# A nanobody against a DUF5615 family PIN-like protein

The surface that the binder covered ran across a strand, two short helical stretches and the neighbouring loops of a DUF5615 family PIN-like protein from the Bacteroidota/Chlorobiota group. It mixed hydrophobic side chains with acidic and polar ones.

Target sequence: MVRFLVDANLPKYFSFWSSDEYLHVSDLGTDLLDSQTWTYAKNNQLTIISKDSDFSARIINKEPPPKVIHVKIGNMKIGELYDFIGKRWEEILEMNTKCKLVKAYSDKILGVD

Starting nanobody: EVQLVESGGGLVQAGGSLRLSCAASGSISNAIVMGWYRQAPGKQRVVVASILDEDLNVYSNSVKGRFTISRDNAKNTVYLQMNSLKPEDTAVYYCWLKASVRLDYWGQGTQVTVSS

This is the structural model for those sequences.
Amino acid sequence: MVRFLVDANLPKYFSFWSSDEYLHVSDLGTDLLDSQTWTYAKNNQLTIISKDSDFSARIINKEPPPKVIHVKIGNMKIGELYDFIGKRWEEILEMNTKCKLVKAYSDKILGVD
Amino acid sequence: EVQLVESGGGLVQAGGSLRLSCAASGSISNAIVMGWYRQAPGKQRVVVASILDEDLNVYSNSVKGRFTISRDNAKNTVYLQMNSLKPEDTAVYYCWLKASVRLDYWGQGTQVTVSS
């Protein structure tokens, strides 16, 4: 059952979001506008995973669905992203169960209700 | 298993219209995505239009405003209305259905040729 929607600014082929719970926006066809990504995630009760601050800004004054995981790590090589996410992913997912927005920084993870 | 059969392709003059149909052998109501791809000679297959939800259709920039994708769940059929056709729309058009994250079905393709 799909639970997450991975935005285009993150890699599709990545071990942490390779299960059937994850759908990458490229799986939906052509590139989506941020508004279309939001609408799709809302309609299907998904959590958006993205580096784009637009989604975290949108969720501030809204109620889930969708939820947002904002990966605030800048431009990393794939190996650095793998190491960062590998250290934190379980913690990020746990916070996502409690919070509408999770901001994941290189040194901390913040949840917003 | 789902089979997809396209129809409605053919030869048409520039500025003309065609309506493509894709009949599915099973229910399409629970598909993740339905859509149309096309492949021009010597090029890779690229997306033309997708239905993501009842009211969320997405189009490539080259066809936006000219093509309309739709579906009829009762007939298990997806349509592509192509208006204001241009020679650069000449391609084999493929119906596509993503039934789950890892399960895609494709039609055999239907040729559309737009003469100038």

Residues were numbered sequentially along each chain, without an antibody numbering scheme. All structures were computed, and every change in binding was a prediction rather than a measurement.

At the start, the binder's CDR2 lay against target Leu28, Thr30, Leu32 and the helix bearing Tyr40. CDR1 also touched Leu28, while CDR3 reached from target Ser18 to Gly29. Each trial altered the best design so far, called the reference.

## CDR2 and its neighbours around target Leu28 and Tyr40

In trial 1, p.Leu56Phe produced tighter predicted binding. Like the leucine before it, this CDR2 phenylalanine rested on Gln36, Thr39 and Tyr40 of the target helix. Since the partners were unchanged, the gain probably came from a broader, flatter side chain covering them better. The variant became the reference.

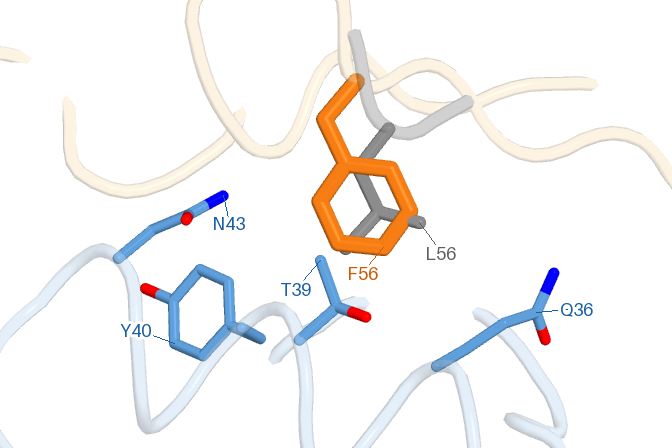
The p.Leu56Phe replacement beside target Gln36, Thr39, Tyr40 and Asn43, with the old side chain gray, the new one orange and target residues blue. Dashes in these pictures mark polar contacts in a single prediction; the text counts only contacts that most of the models share.

With p.Ser50Thr/p.Leu52Trp/p.Val101Leu, in trial 2, predicted affinity fell sharply. In the reference's CDR2, Ser50 had hydrogen-bonded to the backbone of target Leu28, and Leu52 had touched Leu28 and Tyr40. Val101 in CDR3 had met target Asp20 and Leu23. All three replacements added bulk, suggesting crowding, but the variant could not be placed reliably and no single change could be blamed.

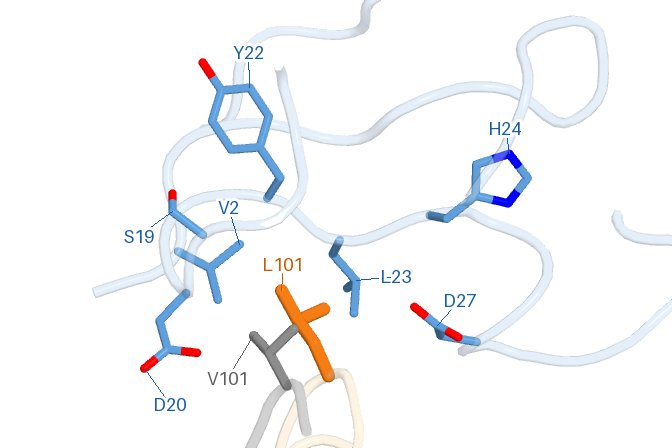
The p.Val101Leu replacement near target Asp20, Tyr22 and Leu23.

The status of p.Ser50Tyr, in trial 3, was a predicted affinity far below the reference's. No dependable binding arrangement emerged. Tyrosine retained a hydroxyl but carried it at the end of a large ring, probably too far out to reproduce serine's bond to the target's Leu28 backbone.

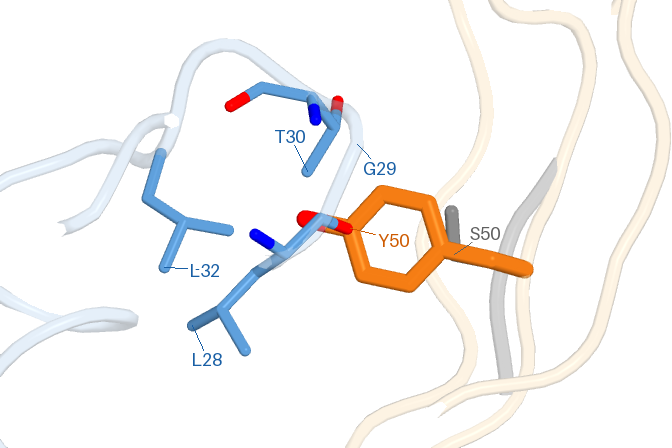
The p.Ser50Tyr variant laid onto the earlier design's pose, with target Leu28, Gly29, Thr30 and Leu32.

In trial 4, p.Leu52Ile left the nanobody a weaker binder in the model. Isoleucine still touched target Leu28 and Tyr40. Elsewhere, binder Asp55 gained a hydrogen bond to target Asn43, while binder Val101 lost contact with Leu23. Branching closer to the backbone may have shifted how the binder sat, at a cost the new bond did not repay.

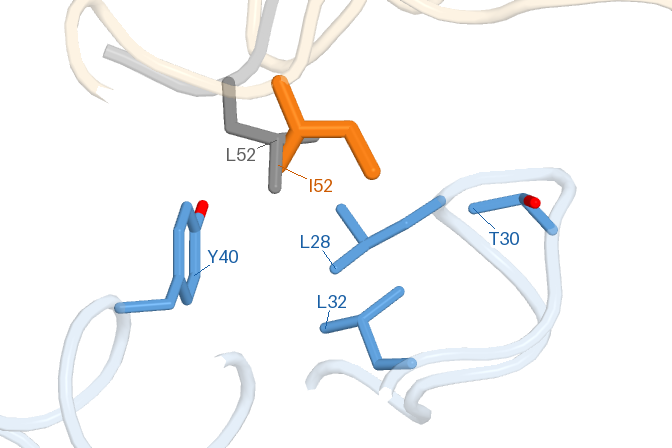
The p.Leu52Ile replacement among target Leu28, Thr30, Leu32 and Tyr40.

What p.Ser50Asp produced in trial 5 was much weaker predicted binding, with the binder's placement uncertain. Aspartate was only modestly larger than serine, but it could not normally donate a hydrogen bond. Its negative charge may also have been costly to bury against the target backbone at Leu28.

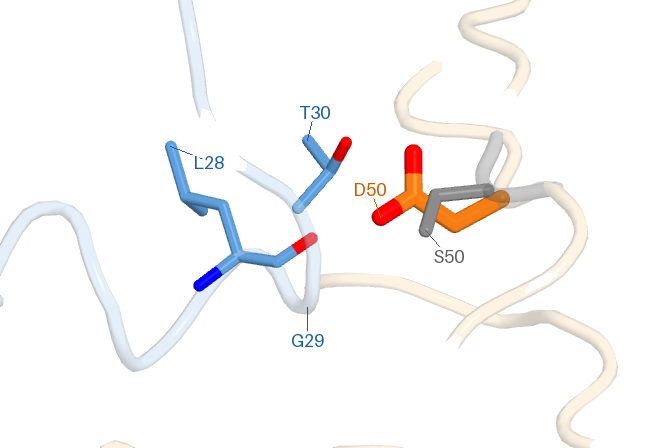
The p.Ser50Asp variant laid onto the earlier design's pose, beside target Leu28, Gly29 and Thr30.

With p.Ser50Arg, in trial 6, computed affinity dropped steeply, and again no trustworthy complex was obtained. Arginine could donate hydrogen bonds, but it was long and charged. Taken with tyrosine and aspartate, this suggested that the space beside target Leu28 suited a small, neutral side chain.

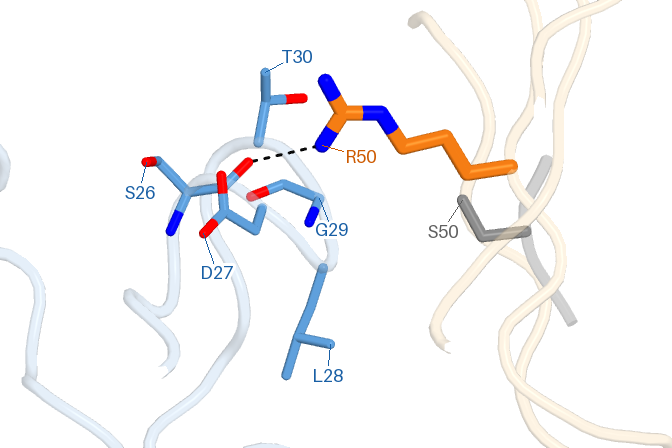
The p.Ser50Arg replacement near target Asp27, Leu28, Gly29 and Thr30.

## Contacts along target Asp27 to Asn44

For p.Lys98Ile, in trial 7, predicted affinity was greatly diminished relative to the reference. The CDR3 lysine had lain against target Asp27, whereas the variant's contacts could not be established. No salt bridge had been identified there, but a flexible, positive side chain plausibly suited that acidic neighbour better than a branched hydrocarbon.

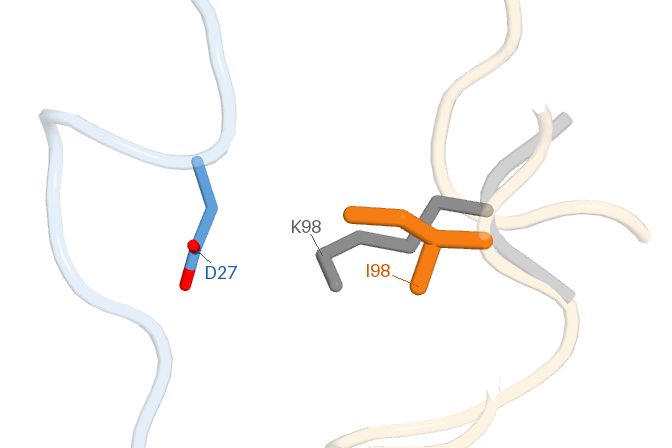
The p.Lys98Ile replacement beside target Asp27.

In trial 8, p.Asp53Ser left the nanobody about as good a predicted binder as before. The CDR2 aspartate had touched target Tyr40 and hydrogen-bonded to Asn44, while serine only grazed Asn43. The lost bond apparently contributed little, perhaps because water could satisfy the same groups. The reference was retained.

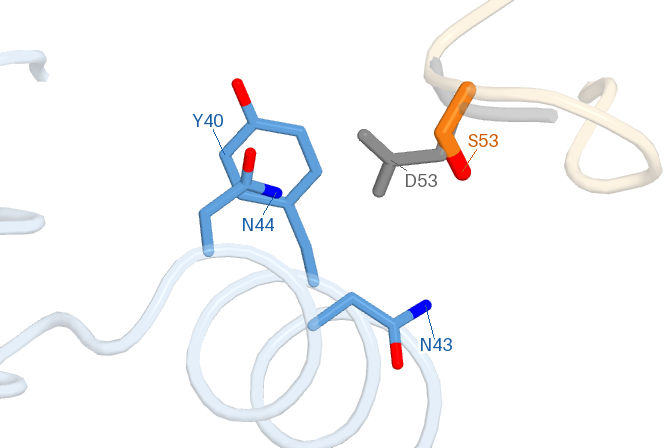
The p.Asp53Ser replacement near target Tyr40, Asn43 and Asn44.

Trial 9, p.Trp96Phe, produced essentially unaltered predicted binding. The CDR3 tryptophan had rested on target Leu28 and Gly29, and the smaller ring made no persistent contact with the target. That packing therefore seemed dispensable, although its removal brought no advantage and the reference kept tryptophan.

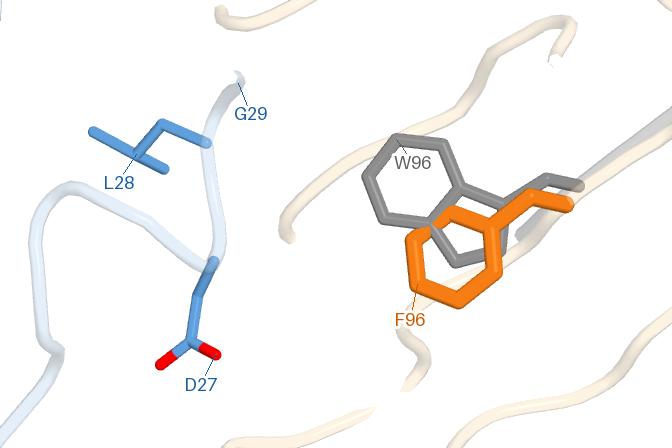
The p.Trp96Phe replacement near target Asp27, Leu28 and Gly29.

With p.Val33Met/p.Leu52Phe/p.Arg102Asn, in trial 10, predicted affinity fell a long way. Binder Val33, in CDR1, and Leu52 had both touched target Leu28, so enlarging them together may have crowded it. In CDR3, Arg102 had formed a salt bridge with target Asp20, which asparagine could not supply. The variant's position was unresolved, and the three effects could not be separated.

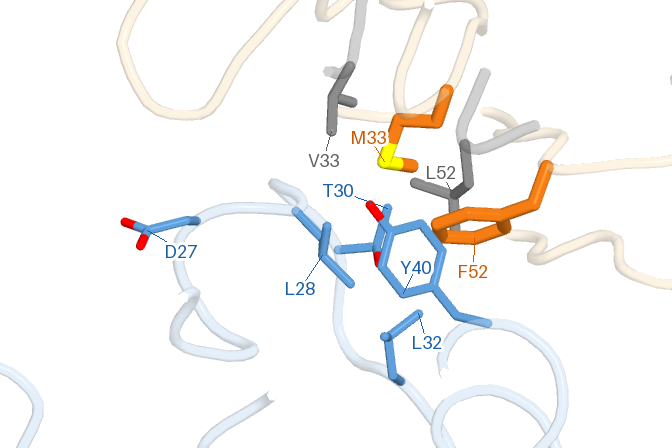
The p.Leu52Phe and p.Val33Met replacements around target Asp27, Leu28, Leu32 and Tyr40.

The status of p.Val58Phe, in trial 11, was a large loss of predicted affinity. This CDR2 valine had fitted against target Thr30 and Leu32, but no credible complex emerged with phenylalanine. The ring that had helped at binder position 56 was probably too large against this loop.

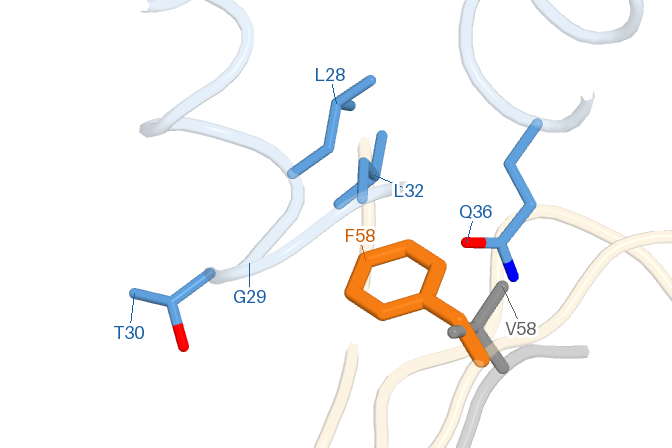
The p.Val58Phe replacement near target Leu28, Thr30, Leu32 and Gln36.

## CDR3 at the target's Ser18 to Asp20 loop

In trial 12, p.Arg102Phe made the nanobody a stronger predicted binder. Arginine had provided the salt bridge to target Asp20 and a hydrogen bond to the Ser18 backbone. Phenylalanine gave up both and lay against Ser19 and Asp20. Polar bonds must compete with water, so a ring covering the loop may have been worth more. This variant became the reference.

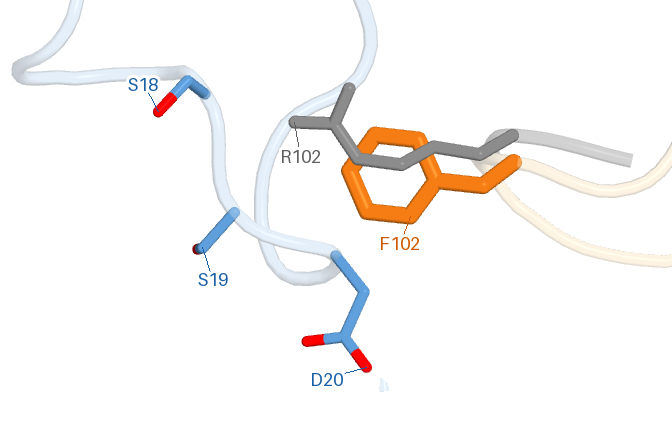
The p.Arg102Phe replacement beside target Ser18, Ser19 and Asp20.

## CDR2 and CDR1 across the centre of the site

What p.Leu52Met/p.Asp53Ser/p.Asn57Thr produced in trial 13 was tighter predicted binding. In this reference, binder Leu52 had touched target Leu28, Leu32 and Tyr40, of which methionine kept only Tyr40. Ser53 gave up aspartate's contacts with Tyr40 and Asn44. Thr57, replacing a CDR2 asparagine with no lasting contact, formed a backbone hydrogen bond to target Gln36.

Elsewhere, framework Asn61 gained packing and a backbone hydrogen bond with target Asp31. Binder Val58 lost Thr30, and Trp96 lost Leu28 and Gly29. The binder seemed to have settled differently. Since p.Asp53Ser alone had been neutral earlier, the other replacements were likelier contributors, but neither was isolated. All three entered the reference.

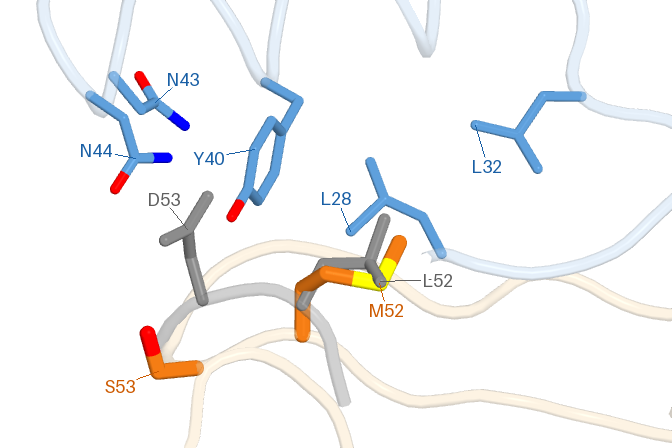
The p.Leu52Met and p.Asp53Ser replacements near target Leu28, Leu32, Tyr40, Asn43 and Asn44.

With p.Ile32Val, in trial 14, modelled affinity fell markedly and the binder could no longer be positioned with confidence. The CDR1 isoleucine had touched Leu23 on the target strand. Valine was just one carbon smaller, which suggested that this hydrophobic contact depended on isoleucine's full reach.

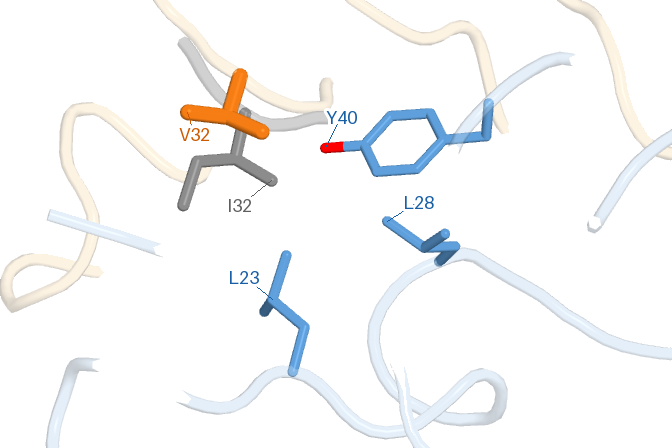
The p.Ile32Val variant laid onto the earlier design's pose, with target Leu23, Leu28 and Tyr40.

For p.Tyr59Thr, in trial 15, predicted affinity remained near that of the reference. The CDR2 tyrosine had only brushed target Thr30 and Asp31, and threonine made no stable contact. Binder Val58 exchanged Leu32 for Thr30, Trp96 regained Leu28 and Gly29, and Asn61 lost its hold on Asp31. These shifts apparently balanced, and the reference stood.

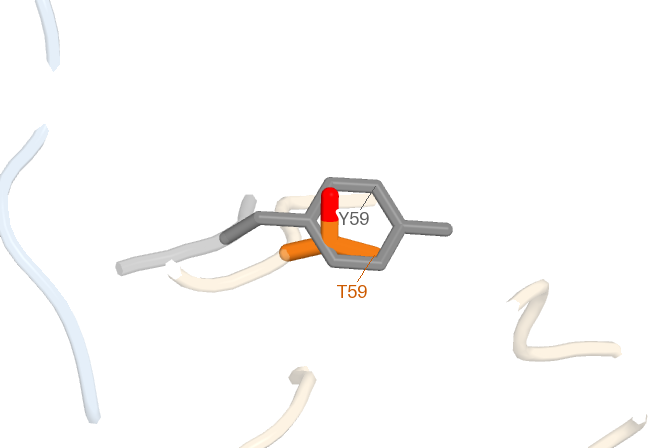
The p.Tyr59Thr replacement, with no target residue close enough to be drawn.

In trial 16, p.Ile32Thr/p.Phe56Tyr/p.Tyr59Arg left the nanobody a far weaker predicted binder, without a reliable placement. Threonine shortened the side chain that had met target Leu23 and made it polar. Tyrosine added a hydroxyl to the ring that had covered Thr39 and Tyr40, and arginine brought charge near Thr30 and Asp31. The earlier valine result made binder position 32 a plausible cause, though an unproven one.

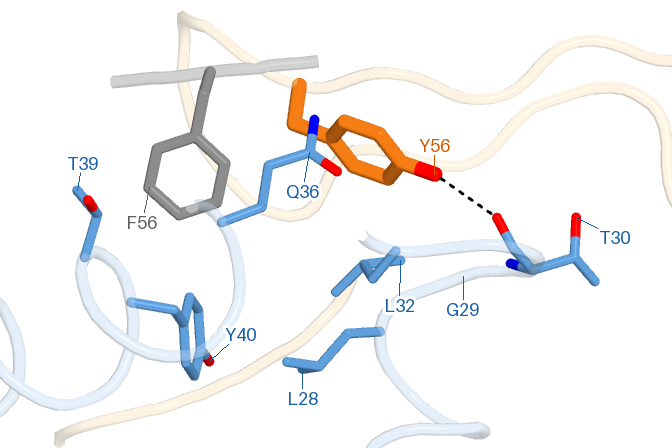
The p.Phe56Tyr replacement near target Leu32, Gln36, Thr39 and Tyr40.

## The interface as a whole

The best design came from trial 13 and carried p.Leu52Met/p.Asp53Ser/p.Leu56Phe/p.Asn57Thr/p.Arg102Phe. Its predicted binding was far better than the starting nanobody's, and its interface was modelled with confidence.

Final nanobody: EVQLVESGGGLVQAGGSLRLSCAASGSISNAIVMGWYRQAPGKQRVVVASIMSEDFTVYSNSVKGRFTISRDNAKNTVYLQMNSLKPEDTAVYYCWLKASVFLDYWGQGTQVTVSS

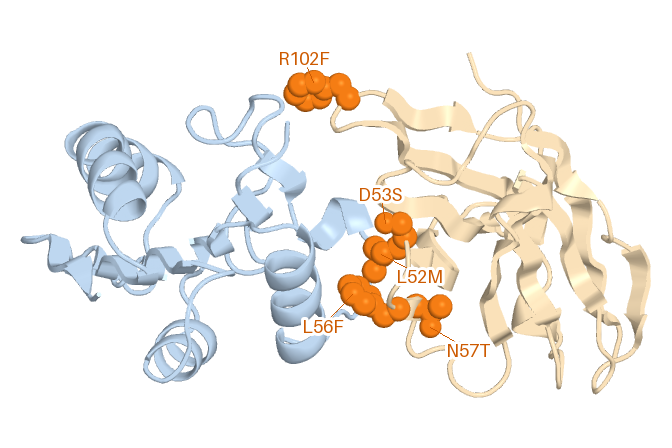
The final complex, with the target pale blue, the binder pale orange and the side chains that differ from the start shown as orange spheres.

The predictions favored a closely fitted centre. That meant a small, neutral serine at binder position 50 bonding to the target's Leu28 backbone, isoleucine at 32 reaching Leu23, compact valine at 58 against Leu32, and lysine at 98 beside Asp27. Phenylalanine was favored at 56, over target Thr39 and Tyr40, and at 102, over Ser19 and Asp20. Methionine at 52 and threonine at 57 were supported only as part of a combined change, while positions 53, 59 and 96 each tolerated a smaller side chain.

The changes to avoid, by the same predictions, were bulk or charge at binder position 50, a ring at 58, shortening at 32, and isoleucine at 52 or 98.